# An antibody Fv against Arcobacter dinitrogenase

The target was an Arcobacter dinitrogenase sequence, possibly a single domain of the protein.

Target: MIAIPVKSEEENSNLLEEFGKAEYFALINNNKIEILKNEQKDTQEIANWLKDKNVNILISSALKENTFYTLKNNGIKVYCSQENKIKIDEILLKYADGELPILNKLSFLYQKV

Starting Fv: VH: QVQLVQSGAEVKKPGASVKVSCKASGYTFTFQYIHWVRQAPGQRLEWMGDIYMNKGNTGYNQKFKGRVTITRDTSASTAYMELSSLRSEDTAVYYCARGPGNYIASWGQGTLVTVSS VL: DIVMTQSPLSLPVTPGEPASISCRSRQSLLDSDGNNRLAWYLQKPGQSPQLLIYKASIRASGVPDRFSGSGSGTDFTLKISRVEAEDVGVYYCFQYLQSPVTFGGGTKLEIK

Predicted complex (target, then binder):
């Protein structure tokens, strides 16, 4: 199960740059996209909620280091989009092609904000 | 890496039909378009139409006026393009290609279709 | 249909020198989301086309940084800062703002 923070309820919405401000998440498997409203109050609650939805992969923009570790501690791998003006179908194409970098602790040594 | 593999070259007579297949390997999502683009010898690339692999909805270039039919088999990760009422000017290399809903990202190897009497 | 016009049609270049290819559309390619729906493809001799640039200026994965795209609206440019022998082929611009999506006539880059 893949999650993407998105700007709207549109079926093919844009990536939302700020993970913690996401009003919606797209939950994706092989054939289905479900857009869910985020009613969680902070990053830890979002991570728990995503884990309860069987999310094991998040695709997002660059994240703060503490947000990354919160997700990692809940068993969620994080891939980074290098584009902000990008839609779900484009993101999934890049993910399938291995074009999205995975975040790890080295990412925060060299990541530009 | 996702690869698009097309069926082999074909020789057809005027008035016949041709059906070219395009199999995607290495990806599991259906949230992609498969496009069909042809290139006659020495000519520019020409878009024929597309299909959304998830829902099967199609778009066509009106230049072909119902001579082209694009279909898919999601269980086989395969798209098909059928061109009917072939003419000699339909001699071209036919490419399938994939991308998100707004651009073409990667291409198949091409299929030469020769129409001669 | 959106007519796409490229210039020059043929571009002989000395290796190591820059090259510039122009593409014009009859209509603005700037979408409501602020993206220009313009891409560049290279078709090397005997090969399928390959994506170089999308959204007018974003390099596709694996494309060397000597390739750059610029422009907005109706006027777009592909630049190669230092042409290499492997850059030989036909360059196509492509609009994907509206159906039918359309290609430019191509620019043949040659080593002289």
């Amino acid at each position: 199960m893949i999650a993407i923070p998105v700007k709207s309820e549109e079926e093919n919405s844009n990536l939302l740059e700020e993970f913690g401000k996401a009003e919606y998440f797209a939950l994706i498997n092989n054939n289905k996209i479900e857009i869910l409203k985020n009613e969680q109050k902070d990053t830890q609650e979002i991570a728990n909620w995503l884990k309860d939805k069987n999310v094991n992969i998040l695709i997002s923009s660059a994240l703060k280091e503490n947000t990354f570790y919160t997700l990692k501690n809940n068993g969620i791998k994080v891939y980074c989009s290098q584009e902000n003006k990008i839609k779900i179908d484009e993101i999934l194409l890049k993910y399938a092609d291995g074009e999205l970098p995975i975040l790890n602790k080295l990412s925060f040594l060299y990541q530009k904000v | 890496q996702v690869q698009l593999v097309q069926s082999g070259a074909e020789v057809k007579k005027p008035g016949a039909s041709v059906k070219v297949s395009c199999k995607a390997s290495g990806y599991t999502f259906t949230f992609q378009y498969i496009h069909w683009v042809r290139q006659a010898p020495g000519q520019r690339l020409e878009w024929m139409g597309d299909i959304y692999m998830n829902k099967g909805n199609t778009g066509y270039n009106q230049k072909f006026k119902g001579r082209v039919t694009i279909t898919r088999d999601t269980s086989a990760s395969t798209a098909y393009m059928e061109l009917s009422s072939l003419r000699s000017e339909d001699t071209a290399v036919y490419y399938c290609a994939r991308g998100p809903g707004n651009y073409i990202a990667s291409w198949g190897q091409g299929t030469l279709v020769t129409v001669s009497s | 249909d959106i007519v796409m016009t490229q210039s020059p049609l043929s571009l002989p270049v000395t290796p190591g020198e820059p090259a510039s290819i122009s593409c014009r559309s009859r209509q603005s390619l700037l979408d409501s989301d602020g993206n220009n729906r313009l891409a560049w493809y290279l078709q090397k001799p005997g090969q399928s086309p390959q994506l170089l640039i999308y959204k007018a200026s974003i390099r596709a994965s694996g494309v060397p940084d000597r390739f750059s795209g610029s422009g907005s609206g109706t006027d777009f440019t592909l630049k190669i800062s230092r042409v290499e022998a492997e850059d030989v082929g036909v360059y196509y611009c492509f609009q994907y703002l509206q159906s039918p999506v359309t290609f430019g006539g191509g620019t043949k880059l040659e080593i002289k």

All structures were computed, and every effect on binding is a judgement from a predicted interface, not a measurement. H: and L: mark the binder's heavy and light chains, each numbered sequentially; unprefixed residues belong to the target.

The starting Fv lay across the target helix spanning Asp89 to Asp97. In CDR-H1, H:Phe29 and H:Phe31 covered a hydrophobic patch around Ile28 and Leu92. CDR-H3 rested on the helix, while the light chain met the loop containing Glu83 and Lys85. This design was the first parent sequence.

## The heavy chain on the helix and neighbouring strands

H:A105I was predicted to be neutral. H:Ala105 in CDR-H3 had only grazed Leu93, whereas isoleucine packed against it. Elsewhere, H:Phe29 left Ile28, L:Asp33 gained a backbone hydrogen bond with Lys85, and L:Arg37 came near the like-charged Lys87. These shifts may have cancelled out, and the parent sequence was kept.

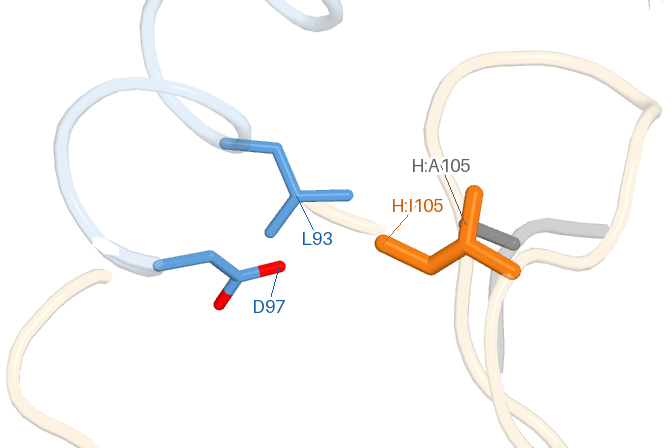
H:A105I beside Leu93 and Asp97, with the old side chain gray, the new one orange and target residues blue. Only one of the repeated predictions is pictured each time, with dashes for its possible hydrogen bonds; the text goes by what most predictions agree on, which may be fewer bonds.

For H:F31Y, the prediction was strongly deleterious. The phenylalanine had nestled among Ile28, Ile33, Leu92 and the Asn30 to Lys32 stretch, but the mutant could not be placed reliably. The added hydroxyl may have been too bulky or too polar for this site.

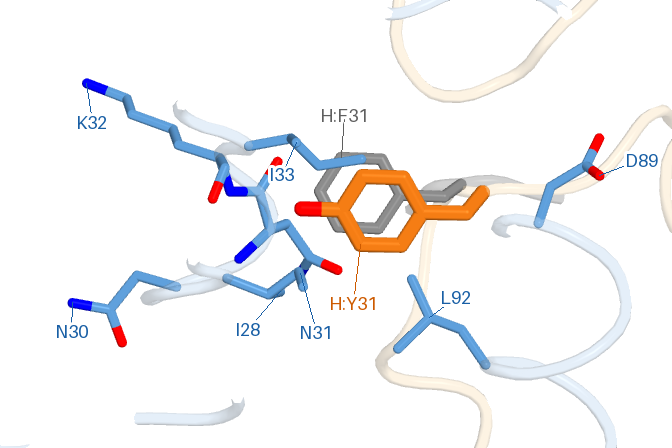
H:F31Y with Ile28, Asn30, Asn31, Lys32, Ile33, Asp89 and Leu92.

## The acidic patch at Glu83, Asp89 and Glu90

H:Y103L was predicted to be deleterious. The CDR-H3 tyrosine had both packed against Glu90 and hydrogen-bonded to it. Leucine cannot bond to a carboxylate, which may explain why the mutant's position on the target was uncertain.

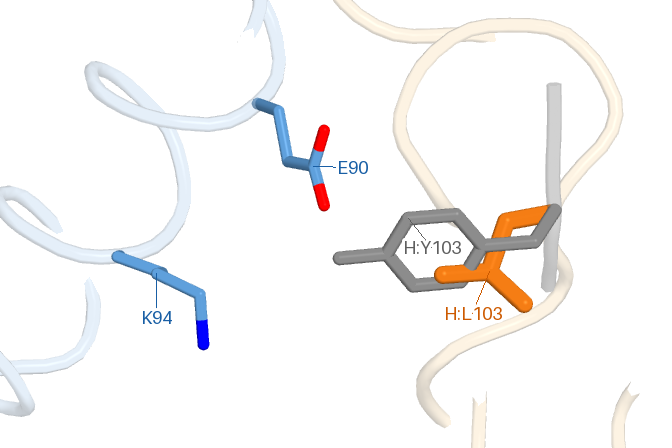
H:Y103L near Glu90 and Lys94.

The CDR-L2 substitution L:K55M came out as strongly deleterious in the prediction. L:Lys55 had formed salt bridges with Glu83 and Glu90 and a hydrogen bond to the Lys85 backbone. With methionine, similar in length but uncharged, no dependable binding mode emerged, suggesting that the charged tip mattered. The starting design remained the parent sequence.

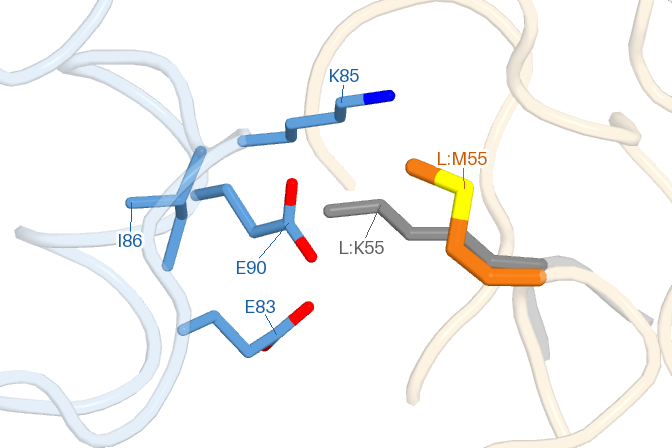
L:K55M, laid onto the earlier design's pose, with Glu83, Lys85, Ile86 and Glu90.

H:G101K was predicted to be beneficial and entered the parent sequence. Like the glycine, the lysine made a backbone hydrogen bond with Asp89. L:Arg37 gained a salt bridge to Glu90 while approaching Lys87, and packing was lost between H:Tyr103 and Glu90 and between H:Phe29 and Ile28. The contacts did not clearly explain the gain, although positive charge could suit this acidic surface.

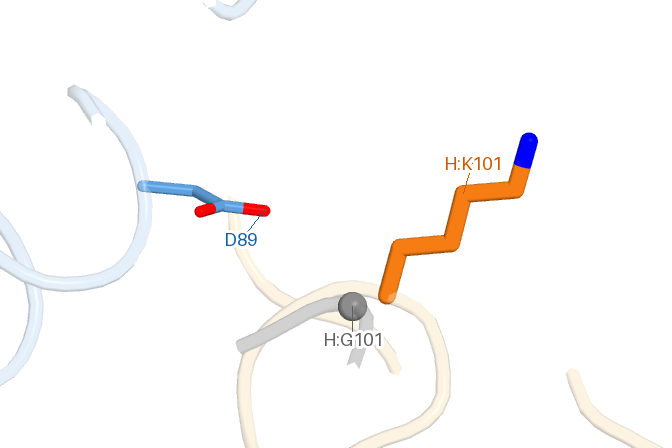
H:G101K next to Asp89.

## CDR-H3 and CDR-L1 along the helix

A deleterious effect was predicted for H:R98W. The arginine had formed a salt bridge with Asp97, whereas tryptophan merely brushed Leu93. H:Thr30 gained a backbone hydrogen bond with Asn31, and L:Ile58 left Glu83. The ring apparently found too little surface to repay the lost charge pair, and the arginine stayed.

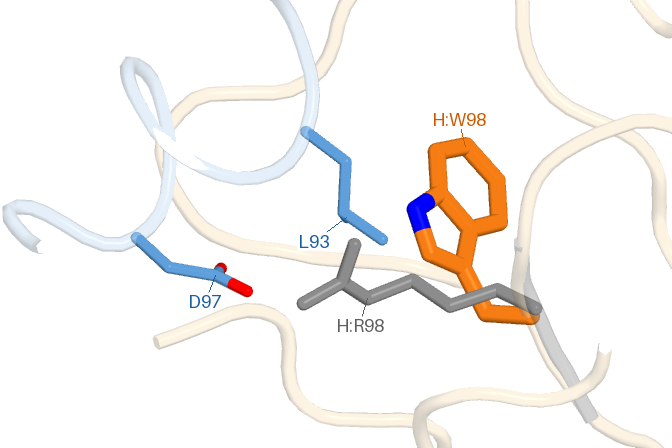
H:R98W with Leu93 and Asp97.

L:R37N, in CDR-L1, was predicted to be beneficial and joined H:G101K in the parent sequence. The arginine had paired with Glu90 but sat close to Lys87; asparagine made no persistent target contact. H:Tyr103 regained its packing and hydrogen bond with Glu90, although H:Gln32 lost a bond to the Asp89 backbone and H:Pro100 slipped off Leu93. Relieving repulsion and freeing Glu90 for the tyrosine plausibly outweighed these losses.

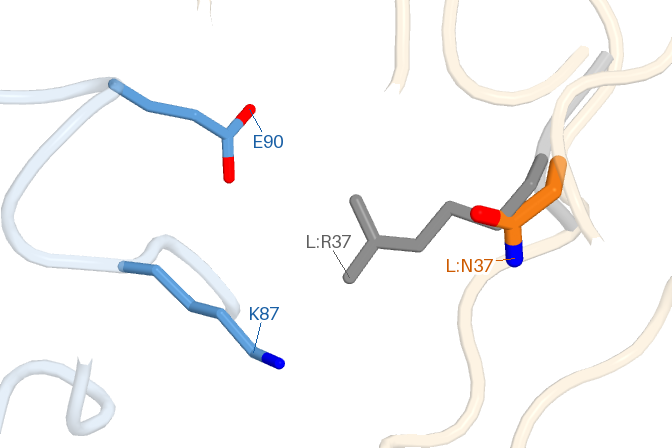
L:R37N near Lys87 and Glu90.

The prediction for H:G99Y was strongly deleterious. Neither glycine nor tyrosine did more than skim Leu93. H:Pro100 returned to Leu93 and L:Asp33 bonded to Lys85, but H:Lys55 lost its salt bridge with Glu11, and the hydrogen bonds from L:Asp33 to Asn14 and from L:Asn35 to Lys85 disappeared. Such scattered changes suggested that the ring had disturbed the seating of the Fv.

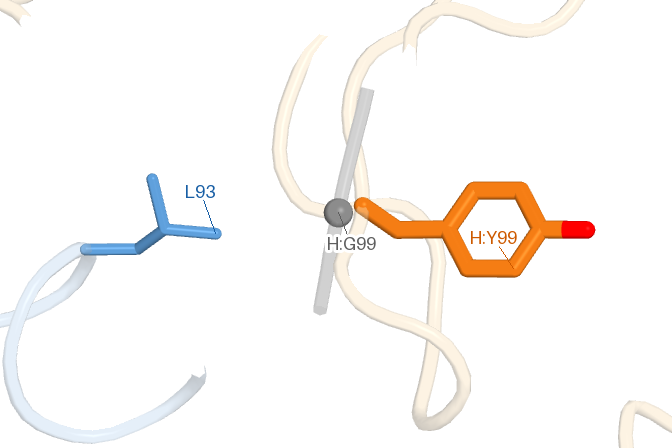
H:G99Y beside Leu93.

## The rim at Asn31 and Glu83

H:T30L was predicted to be strongly deleterious. The CDR-H1 threonine had packed on Asn31 and hydrogen-bonded to it; leucine touched Asn31 and Ile28 but could not make the bond. H:Phe29 came away from Leu92 and Ala96, and H:Phe31 shifted from Asn31 toward Glu11 and Asp89. The small polar residue probably helped position its aromatic neighbours.

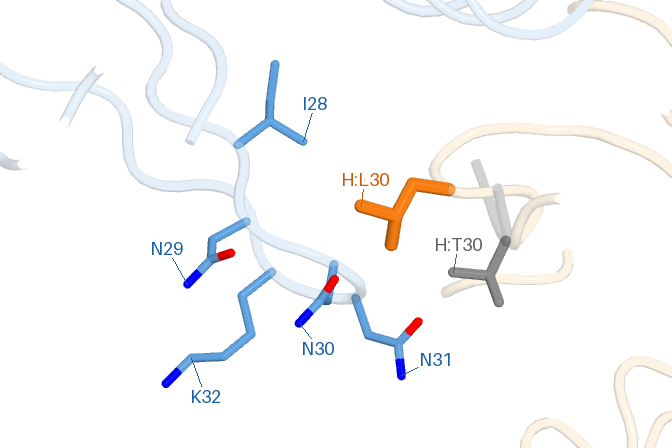
H:T30L with Ile28, Asn29, Asn30, Asn31 and Lys32.

At a framework position, L:Y54Q gave a deleterious prediction. The tyrosine had lain against Glu83 and hydrogen-bonded to it and to Lys94. Glutamine bonded to Glu90 and Lys94 but lost Glu83, while H:Phe29 left Leu92. Hydrogen bonding alone seemed not to replace the ring, and the parent sequence was unchanged.

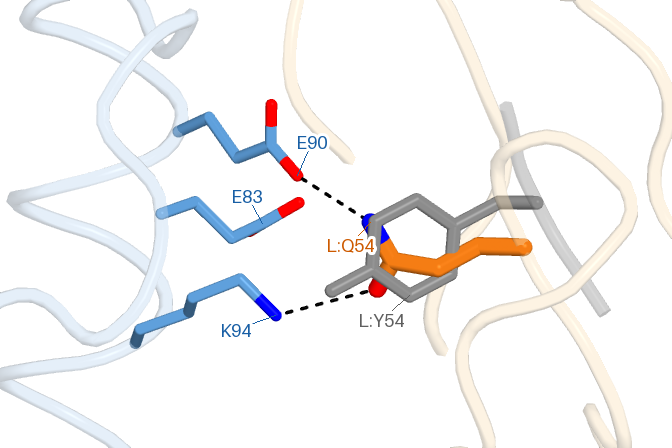
L:Y54Q among Glu83, Glu90 and Lys94.

## CDR-H3 around Leu93 and Asp89

Made in the parent sequence carrying H:G101K and L:R37N, H:A105I was predicted to be beneficial and was retained. Isoleucine again turned a glancing contact with Leu93 into hydrophobic packing, and this time H:Pro100 also settled on Leu93. With L:Arg37 gone, there was no accompanying approach of like charges, which may explain the difference from the earlier neutral result.

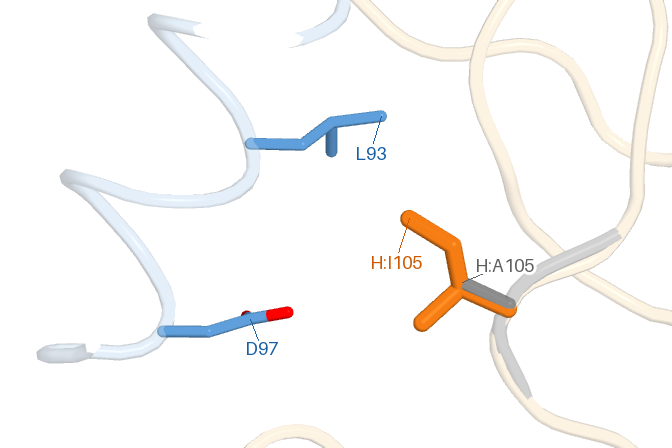
H:A105I with Leu93 and Asp97.

H:P100L was strongly deleterious by prediction. Proline had packed on Glu90 and Leu93, and leucine reached Asp89 as well. L:Asp33 gained a salt bridge with Lys87, but H:Lys101 lost its bond to Asp89, H:Thr30 its bond to Asn31, and H:Phe31 its packing on Leu92. Proline's compact, rigid ring may have held the loop in register.

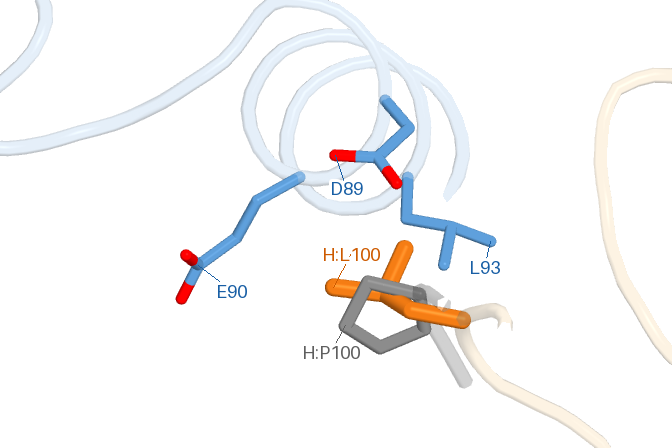
H:P100L against Asp89, Glu90 and Leu93.

The reversion H:K101G was predicted to be strongly deleterious. The backbone hydrogen bond with Asp89 gave way to a faint contact, while H:Phe29 gained packing on Tyr95. Glycine had made that bond in the starting design, so lysine perhaps steadied the loop or contributed longer-range attraction. The lysine was kept.

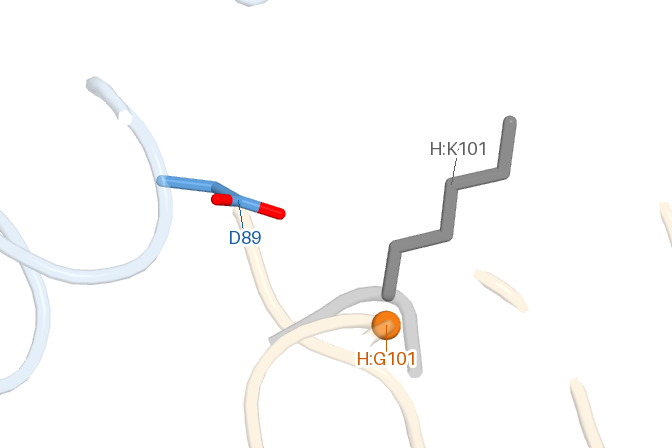
H:K101G next to Asp89.

## CDR-L2 and the Lys85 loop

L:K55Y was predicted to be deleterious and was not adopted. Tyrosine packed on Glu90 and hydrogen-bonded to it, but the lysine's salt bridges and its bond to the Lys85 backbone were gone. L:Asn35 also lost its hold on Lys85. As with methionine, an uncharged residue seemed a poor match for the gap between Glu83 and Glu90.

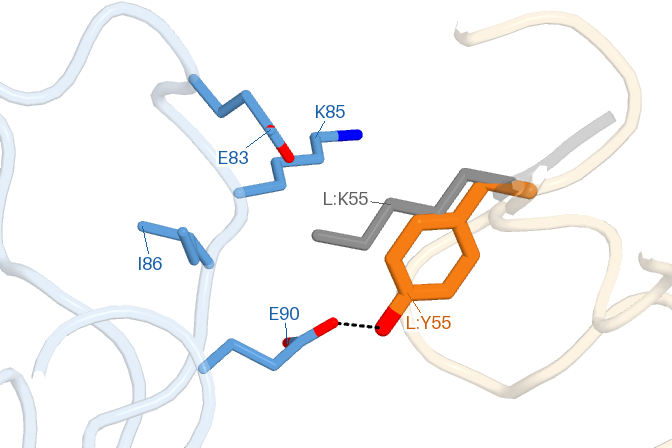
L:K55Y with Glu83, Lys85, Ile86 and Glu90.

## What the predictions favor

The best design combined H:G101K, L:R37N and H:A105I. Its interface was modelled with confidence, and its predicted binding was far better than that of the starting Fv.

Final Fv: VH: QVQLVQSGAEVKKPGASVKVSCKASGYTFTFQYIHWVRQAPGQRLEWMGDIYMNKGNTGYNQKFKGRVTITRDTSASTAYMELSSLRSEDTAVYYCARGPKNYIISWGQGTLVTVSS VL: DIVMTQSPLSLPVTPGEPASISCRSRQSLLDSDGNNNLAWYLQKPGQSPQLLIYKASIRASGVPDRFSGSGSGTDFTLKISRVEAEDVGVYYCFQYLQSPVTFGGGTKLEIK

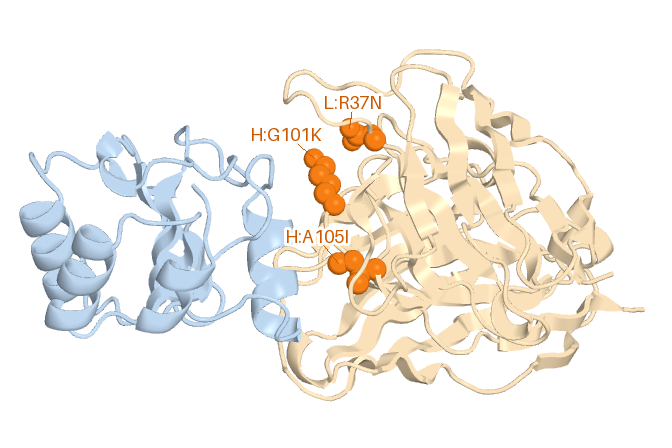
The whole final complex, with the target pale blue, the binder pale orange and side chains that differ from the start as orange spheres.

The predictions favor hydrophobic cover for the nonpolar face of the helix and the adjacent strands: H:Phe31 against Ile28, Ile33 and Leu92, and H:Pro100 and H:Ile105 on Leu93, though the isoleucine helped only in the later background. At the edge, a small hydrogen-bonding residue, H:Thr30, suits Asn31.

For the acidic surface, they favor positive side chains, with L:Lys55 between Glu83 and Glu90, H:Arg98 at Asp97 and H:Lys101 near Asp89. Tyrosines at H:103 and L:54 add both packing and hydrogen bonds on Glu90 and Glu83, respectively.

They disfavor positive charge near Lys87, a hydroxyl on H:Phe31, uncharged replacements for L:Lys55 or H:Arg98, and extra bulk at H:30, H:99 or H:100, where a larger side chain came with lost contacts elsewhere.